Biochemist: The target is a bacterial NIPSNAP family protein: MVRCRAAQHAARQRESPPGGEHTMIYELRIYDAEPGKLSGLNRRFNDHTMNLFARYGIKVVGFWENVDSEDGQLIYICEFADQDAMDVAWDAFRADPDWQAAKAASERDGELVANITSIVMTTTPYAPDQ

The starting antibody Fv is: VH: QVQLVQSGAEVKKPGASVKVSCKGSGYNSTNEKMHWVRQAPGQRLEWIGEIKMSSGKAKYNQKFKGRVTLTVDISASTAYMELSSLRSEDTAVYYCAREDLELPWTIWGQGTLVTVSS VL: DVVMTQSPLSLPVTPGEPASISCRSSQSLVNENGSNLLNWYLQKPGQSPQLLIYGASFRASGVPDRFSGSGSGTDFTLKISRVEAEDVGVYYCMQTLPGPRTFGQGTKVEIK

The predicted pose of the binder on its target:
Amino acid sequence: MVRCRAAQHAARQRESPPGGEHTMIYELRIYDAEPGKLSGLNRRFNDHTMNLFARYGIKVVGFWENVDSEDGQLIYICEFADQDAMDVAWDAFRADPDWQAAKAASERDGELVANITSIVMTTTPYAPDQ
Amino acid sequence: QVQLVQSGAEVKKPGASVKVSCKGSGYNSTNEKMHWVRQAPGQRLEWIGEIKMSSGKAKYNQKFKGRVTLTVDISASTAYMELSSLRSEDTAVYYCAREDLELPWTIWGQGTLVTVSS
Amino acid sequence: DVVMTQSPLSLPVTPGEPASISCRSSQSLVNENGSNLLNWYLQKPGQSPQLLIYGASFRASGVPDRFSGSGSGTDFTLKISRVEAEDVGVYYCMQTLPGPRTFGQGTKVEIK
């Protein structure tokens, strides 16, 4: 995957110790939008969700849309130190009153998301620079 | 869109075991938790336990200590609740309920009646 | 365990009239972020419970605005401003604190 932003020039973060151990985990998230709801979903991410992710240390590697989906798919990858960090971050996000308010407000006229797929992943040894 | 479909009603004798399945339709998150509750006739809804779908790590209500086992088959998007050493007091409707990253307990299964009678 | 207490347990209503259901918890349901960890559900006859209200006051998607939730800490209220025939069923409050989930006894709403 090629990053199109200046993220590849961002300051290198202190990595976990190198070795035969996987030190970071990643989560692929696929949001299937309800018919006609992809633009609202993108607005909620832009206006609310990204700030809340920053609040809880949920680091997004990138966001994409599926070019071939009929109703739209928003796809993103998060990075976490380990499973415990992931669980703590999502638990805190889910309980956040600003999140709950944003979700309720944006979904007054129906849900934005028909389904969420989440896949927890580790890096393969042949992956490009992380 | 997402639904939870449970296995059908069961009639069991005291001392037997029952295994109730709860299958999610559509793709499921590996970070979801599945909860199990029951309601005996005239009684409150009672939490049995929860299981993390990705890891199979479960937590149990101590009231059921040693008699309940929660499991998952991730590839089939299915959670299972097995209750052993059944008693007449275990007669109840058993529900699964999903907790995902957006909100807890958004979707419930239709319920499975388990009747324990001699 | 957190004890949840609903009142009334039975609530016969005339269509078009308001209804109000109380839920009280044995301990505060407010987390450090200020959310009230309290959900309301409706179980219509022969159906699964369906989420009405989360976080004490936020309506779930598709829930009519005649339903409203309020309260904080230990005292919570679900109101139906104008009861319709489709609103009959059993209403439950549930606390969502970490650990064992617990429920109120249920409030049966029926048309008189």

All structures and binding effects here are inferred by computation, not measured.

In the first trial, numbering each chain sequentially, what does light-chain Y54V do?

Structural biologist: Framework Tyr54 rests against target Gln100 and hydrogen-bonds to the backbone of target Ala104. The variant is a poorer predicted binder than the start, which remains the working design. It has no reliable placement, perhaps because valine is too short to cover this helix.

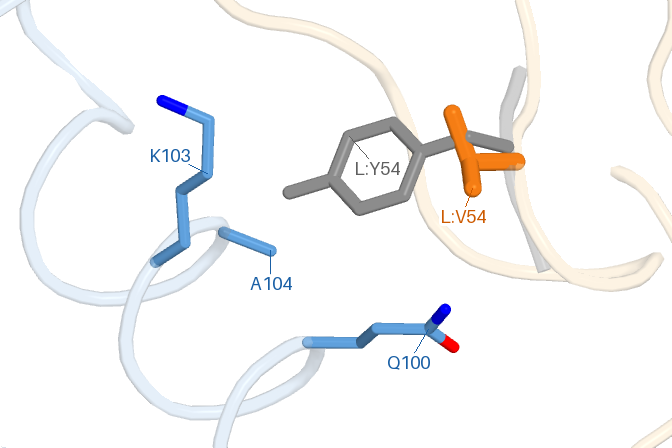
Light-chain Y54V is overlaid on the earlier pose by target Gln100, Lys103 and Ala104, with the old side chain gray, the new orange and the target blue. Only one of the repeated predictions is pictured each time, with dashes for its possible hydrogen bonds; the text follows the consensus of the predictions, so the two can differ.

Biochemist: What about heavy-chain S29I/T30I/D100G with light-chain F58Y?

Structural biologist: Ser29 and Thr30 contact target Ser118, Asp100 grazes target Arg94, and Phe58 covers target Gln100, Ala101 and Ala104. Together the replacements give a poorer predicted binder. Its pose is uncertain, and no single change can be blamed.

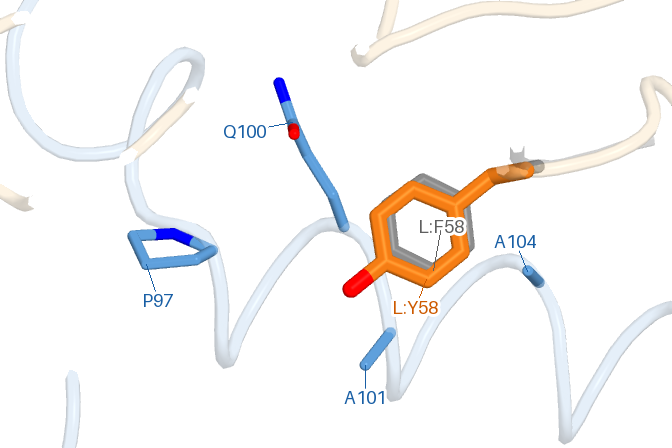
Light-chain F58Y is shown with target Pro97, Gln100, Ala101 and Ala104.

Biochemist: And light-chain R59L?

Structural biologist: Arg59, in CDR-L2, only brushes target Ala104. This is a better predicted binder and becomes the working design. Leucine touches just as lightly, and light-chain Asn33 loses its packing against target Pro97, so the contacts don't explain the gain.

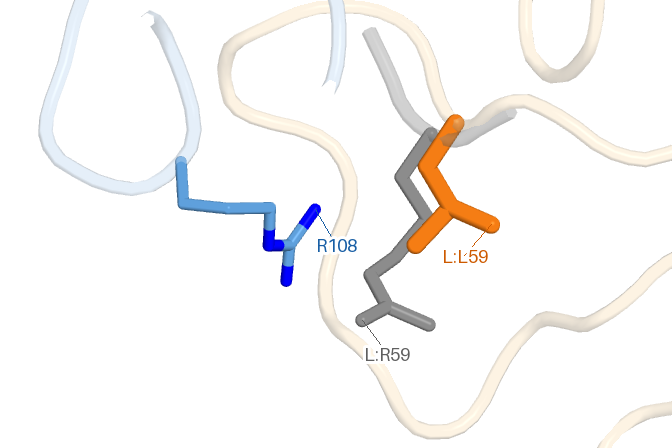
Light-chain R59L appears with target Arg108.

Biochemist: How does heavy-chain L101I fare?

Structural biologist: Leu101, in CDR-H3, sits against target Ile116. Isoleucine makes a far poorer predicted binder, with no dependable pose. Both side chains are hydrophobic, so the likely trouble is shape: isoleucine branches closer to the backbone.

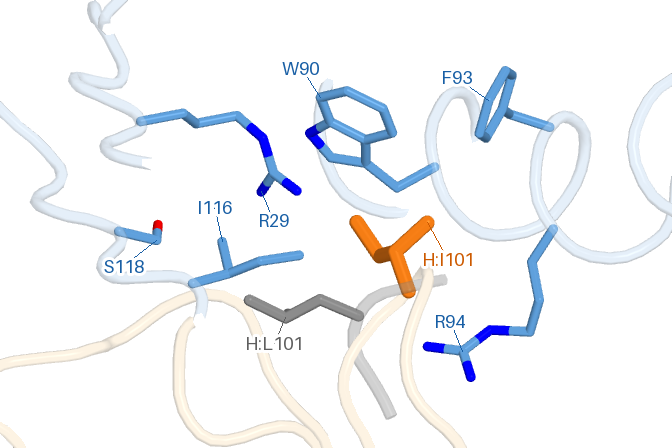
Heavy-chain L101I is shown among target Arg29, Trp90, Phe93, Arg94 and Ile116.

Biochemist: What happens with heavy-chain Y27W/K52H/E99K and light-chain S61D?

Structural biologist: Tyr27 skims target Asn115, Lys52 and Glu99 form salt bridges with target Asp87 and Arg94 respectively, and Ser61 hydrogen-bonds to the backbone of target Glu111. The result is a far poorer predicted binder. The pose shifts, His52 meets target Gln83, and Lys99 faces the positive Arg94. Asp61 pairs with target Lys103 but lies near target Glu107 and Glu111, while heavy-chain Glu102 loses target Arg44 and Trp99. Disrupted charge pairing is a plausible collective cause.

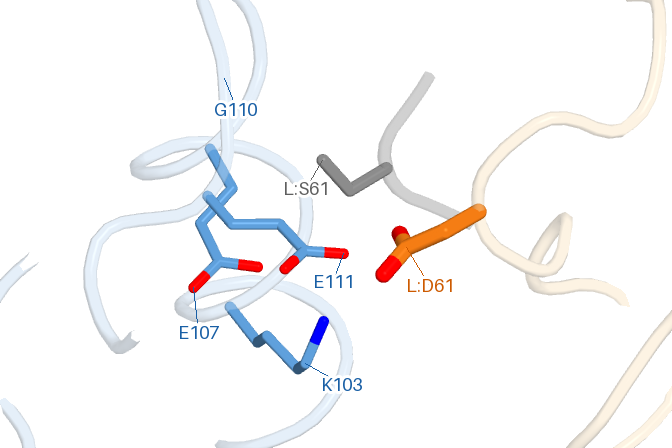
Light-chain S61D appears with target Lys103, Glu107, Gly110 and Glu111.

Biochemist: And heavy-chain N31G/D100G with light-chain S57A/F58Y?

Structural biologist: Asn31 hydrogen-bonds to target Glu27 and touches target Val120. Asp100 grazes target Arg94, Ser57 has no consistent partner, and Phe58 lies on the target helix around Ala101. This too is a far poorer predicted binder. It cannot be placed reliably, leaving the cause unresolved.

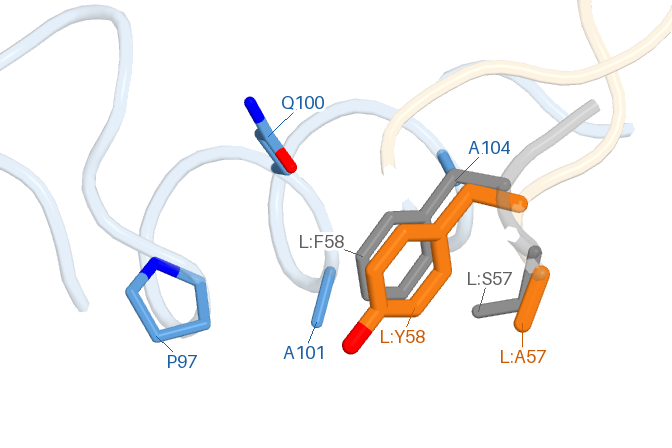
Light-chain S57A/F58Y is shown with target Pro97, Gln100, Ala101 and Ala104.

Biochemist: What does light-chain Y54R do?

Structural biologist: It replaces the tyrosine that meets target Gln100 and Ala104, and yields a far poorer predicted binder. No convincing pose emerges. A flexible, charged chain probably cannot stand in for a flat ring here.

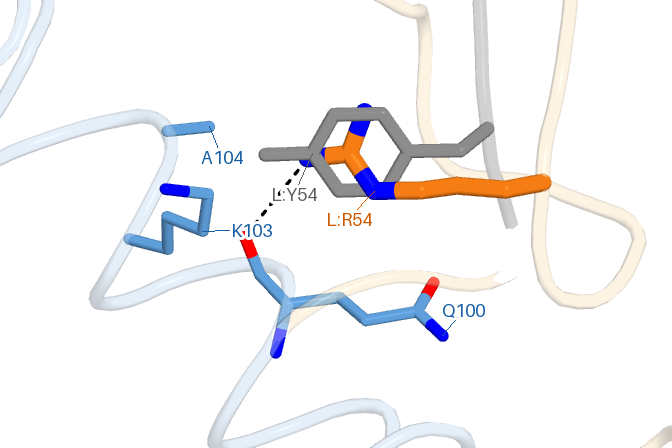
Light-chain Y54R appears with target Gln100, Lys103 and Ala104.

Biochemist: How about heavy-chain L103E with light-chain S35I/Y54Q/S61Y?

Structural biologist: Leu103 leans on target Lys103, and Ser35 contacts target Ala95, Pro97 and Gln100. Tyr54 meets target Gln100 and Ala104, and Ser61 meets target Glu111. The combination is a far poorer predicted binder, without a settled pose. Losing the tyrosine ring may contribute, but this trial doesn't isolate it.

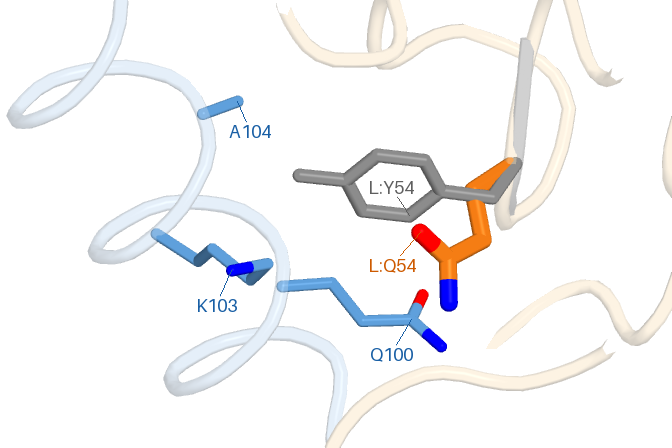
Light-chain Y54Q is overlaid on the earlier pose by target Gln100, Lys103 and Ala104.

Biochemist: And heavy-chain N28Y/S29L/E99Y with light-chain Y54Q?

Structural biologist: Asn28 hydrogen-bonds to target Thr117, Ser29 brushes the same strand, Glu99 pairs with target Arg94, and Tyr54 lies against target Gln100. Again we get a far poorer predicted binder. Its contacts can't be trusted, though removing polar partners and a ring together could account for the decline.

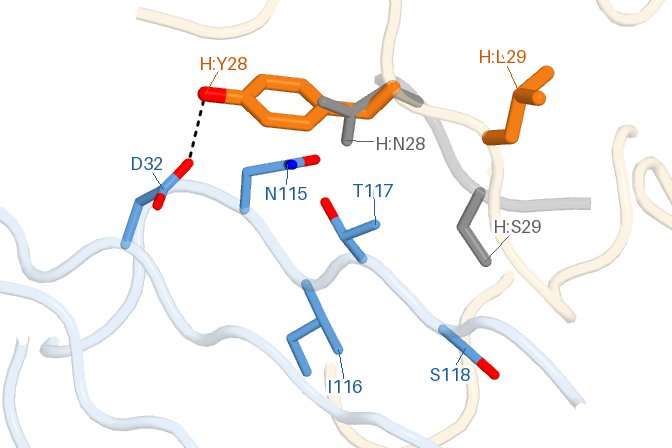
Heavy-chain N28Y/S29L is shown with target Asn115, Ile116, Thr117 and Ser118.

Biochemist: What does heavy-chain D100G do alone?

Structural biologist: Asp100, in CDR-H3, scarcely reaches target Arg94. The variant is a comparable predicted binder and isn't carried forward. Glycine keeps that faint contact, and heavy-chain Ser29 now rests on target Thr117. The aspartate seems dispensable, so its removal alone is unlikely to explain the earlier combinations.

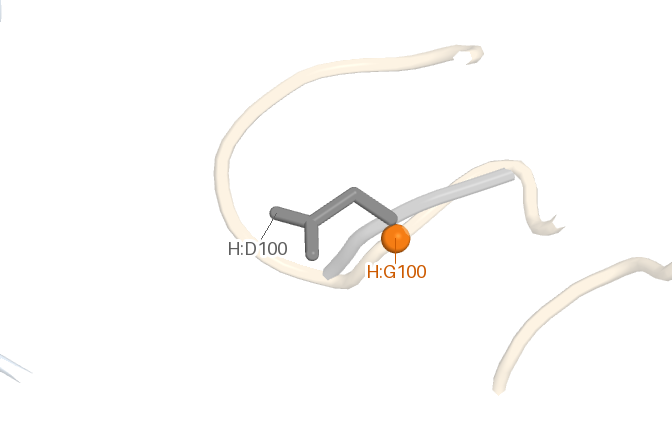
Heavy-chain D100G is shown with no target residue close enough to draw.

Biochemist: And light-chain S35G?

Structural biologist: Ser35, in CDR-L1, hydrogen-bonds to the target's Gln100 and Ala95 backbone, and touches its Pro97. Glycine gives a better predicted binder, the new working design. It only grazes Pro97, but the heavy-chain Leu101 backbone now hydrogen-bonds to target Arg94, and light-chain Asp65 forms a salt bridge with target Arg108. A smaller, more flexible residue may let the antibody settle differently.

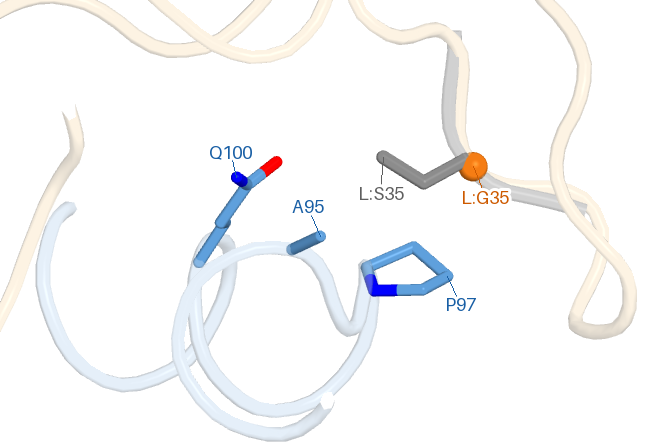
Light-chain S35G appears with target Ala95, Pro97 and Gln100.

Biochemist: What about heavy-chain S29M?

Structural biologist: Ser29, in CDR-H1, lightly touches target Ser118. The variant is neither a better nor a poorer predicted binder, so serine stays. Methionine finds no lasting partner. Heavy-chain Asn31 gains a hydrogen bond to target Ser118, while heavy-chain Leu101 trades its bond to target Arg94 for packing against target Arg29. These shifts may cancel out.

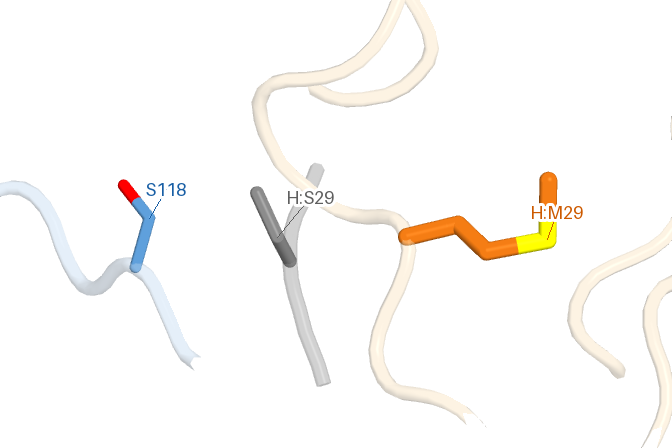
Heavy-chain S29M is shown with target Ser118.

Biochemist: How does heavy-chain K33R fare?

Structural biologist: Lys33, also in CDR-H1, makes no persistent target contact. With arginine the antibody is a better predicted binder, and the replacement is kept. Arg33 forms a salt bridge with target Asp91, probably thanks to its longer reach. That apparently outweighs lying near target Arg94 and losing both the heavy-chain Leu101 bond to it and heavy-chain Asn28 packing against target Thr117.

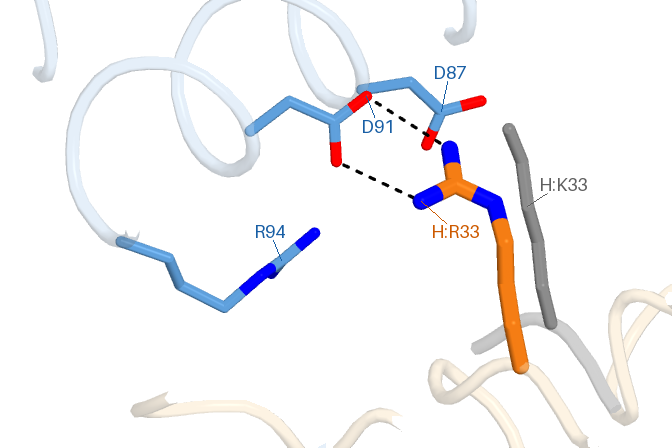
Heavy-chain K33R appears with target Asp87, Asp91 and Arg94.

Biochemist: And heavy-chain M34I/S54R with light-chain N33R/L37D?

Structural biologist: Met34 and Ser54 have no regular target partners, Asn33 hydrogen-bonds to target Tyr56, and Leu37 rests on target Ala95. The set produces a better predicted binder and joins the working design. Arg54, in CDR-H2, hydrogen-bonds to target Gln83 and lies against target Val120; heavy-chain Asn31 also bonds to Gln83. Light-chain Arg33 lies along target Arg55 and Pro97 despite the like charge. Ile34 stays out of contact, and Asp37 only skims Ala95. The arginines may help, but their contributions aren't separated.

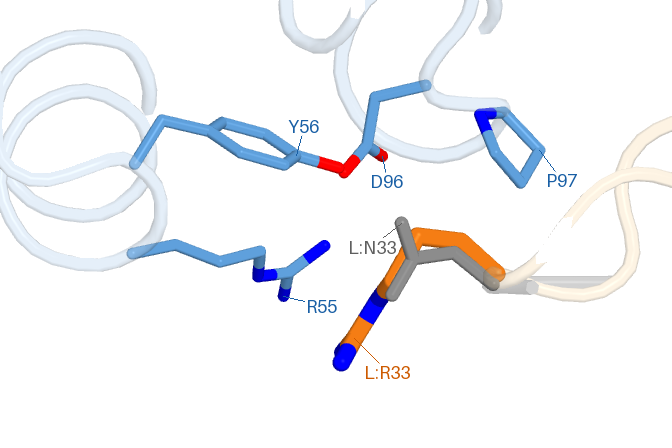
Light-chain N33R is shown with target Arg55, Tyr56, Asp96 and Pro97.

Biochemist: What happens with heavy-chain N28M/S29M/R54Q and light-chain F58Q?

Structural biologist: Asn28 hydrogen-bonds to target Asn115 and Thr117, Ser29 brushes target Ser118, Arg54 meets target Gln83 and Val120, and Phe58 covers the target helix around Ala101. This is a far poorer predicted binder. Neither methionine holds a contact, and although both glutamines keep the packing, heavy-chain positions 31 and 54 no longer bond to Gln83. The lost hydrogen bonds may matter, as may the lost ring.

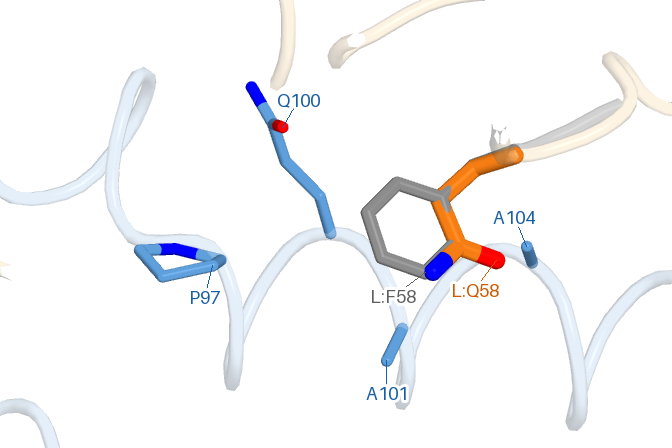
Light-chain F58Q appears with target Pro97, Gln100, Ala101 and Ala104.

Biochemist: What does light-chain Y54R do in this working design?

Structural biologist: Tyr54 lies against target Gln100 and Ala104, bonding to the latter's backbone. Arginine again makes a far poorer predicted binder. It keeps Gln100 but loses Ala104, and CDR-H3 contacts rearrange, with heavy-chain Leu101 leaving target Ile116. The ring may help seat the wider interface.

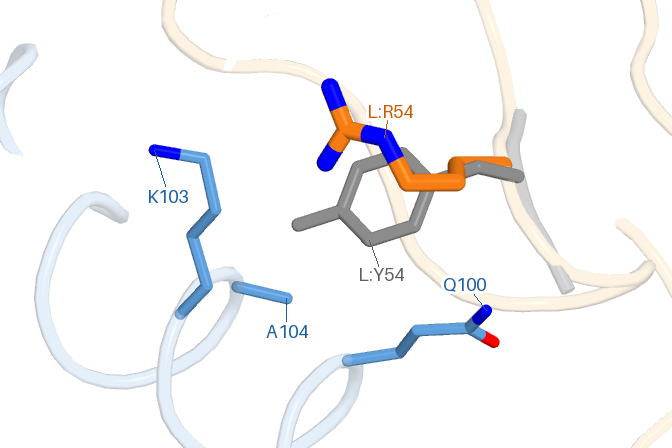
Light-chain Y54R is shown with target Gln100, Lys103 and Ala104.

Biochemist: And light-chain Y54F?

Structural biologist: Tyr54 starts with those same contacts to target Gln100 and Ala104. Phenylalanine gives about as good a predicted binder, and tyrosine stays. The packing survives without the hydrogen bond, suggesting that the ring matters more than the hydroxyl.

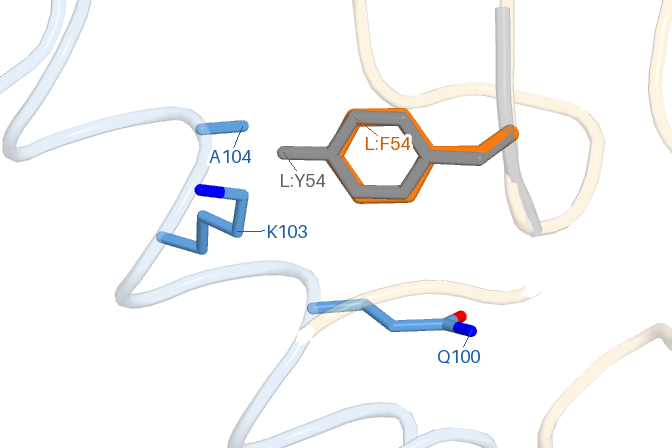
Light-chain Y54F appears with target Gln100, Lys103 and Ala104.

Biochemist: Which design is best overall?

Structural biologist: The one carrying heavy-chain K33R/M34I/S54R and light-chain N33R/S35G/L37D/R59L. It is a far better predicted binder than the start, with a confidently modelled interface: VH: QVQLVQSGAEVKKPGASVKVSCKGSGYNSTNERIHWVRQAPGQRLEWIGEIKMRSGKAKYNQKFKGRVTLTVDISASTAYMELSSLRSEDTAVYYCAREDLELPWTIWGQGTLVTVSS VL: DVVMTQSPLSLPVTPGEPASISCRSSQSLVNERGGNDLNWYLQKPGQSPQLLIYGASFLASGVPDRFSGSGSGTDFTLKISRVEAEDVGVYYCMQTLPGPRTFGQGTKVEIK

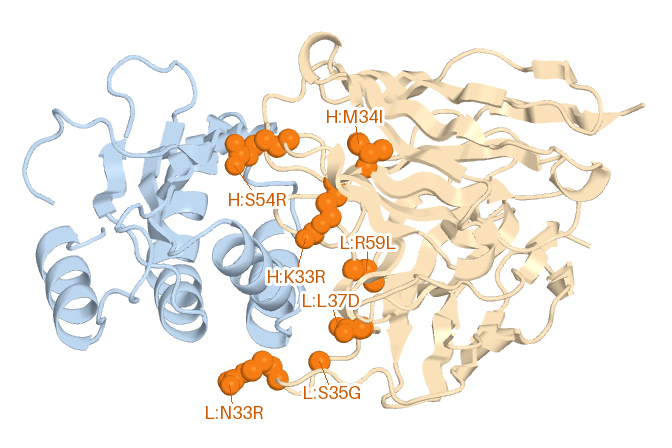
The final complex shows the target in pale blue, the binder in pale orange and side chains changed from the start as orange spheres.

Biochemist: So what does this target want from a binder?

Structural biologist: On the light chain, the predictions favor an aromatic ring at position 54, against target Gln100 and Ala104, with Phe58 alongside. They also prefer glycine to serine at 35 and leucine to arginine at 59.

On the heavy chain, they favor positive Arg33 and Lys52 opposite target Asp91 and Asp87, and hydrogen-bonding side chains at 28, 31 and 54 for target Asn115, Thr117 and Gln83. Of those positions, only 33 is changed alone. In CDR-H3, Leu101 fits against target Ile116 and Leu103 against target Lys103, while Glu102, never varied, bridges target Arg44 and Lys103.

The predictions argue against valine or arginine at light-chain 54 and isoleucine at heavy-chain 101. More tentatively, they discourage breaking the heavy chain's salt bridges or replacing its hydrogen-bonding asparagines.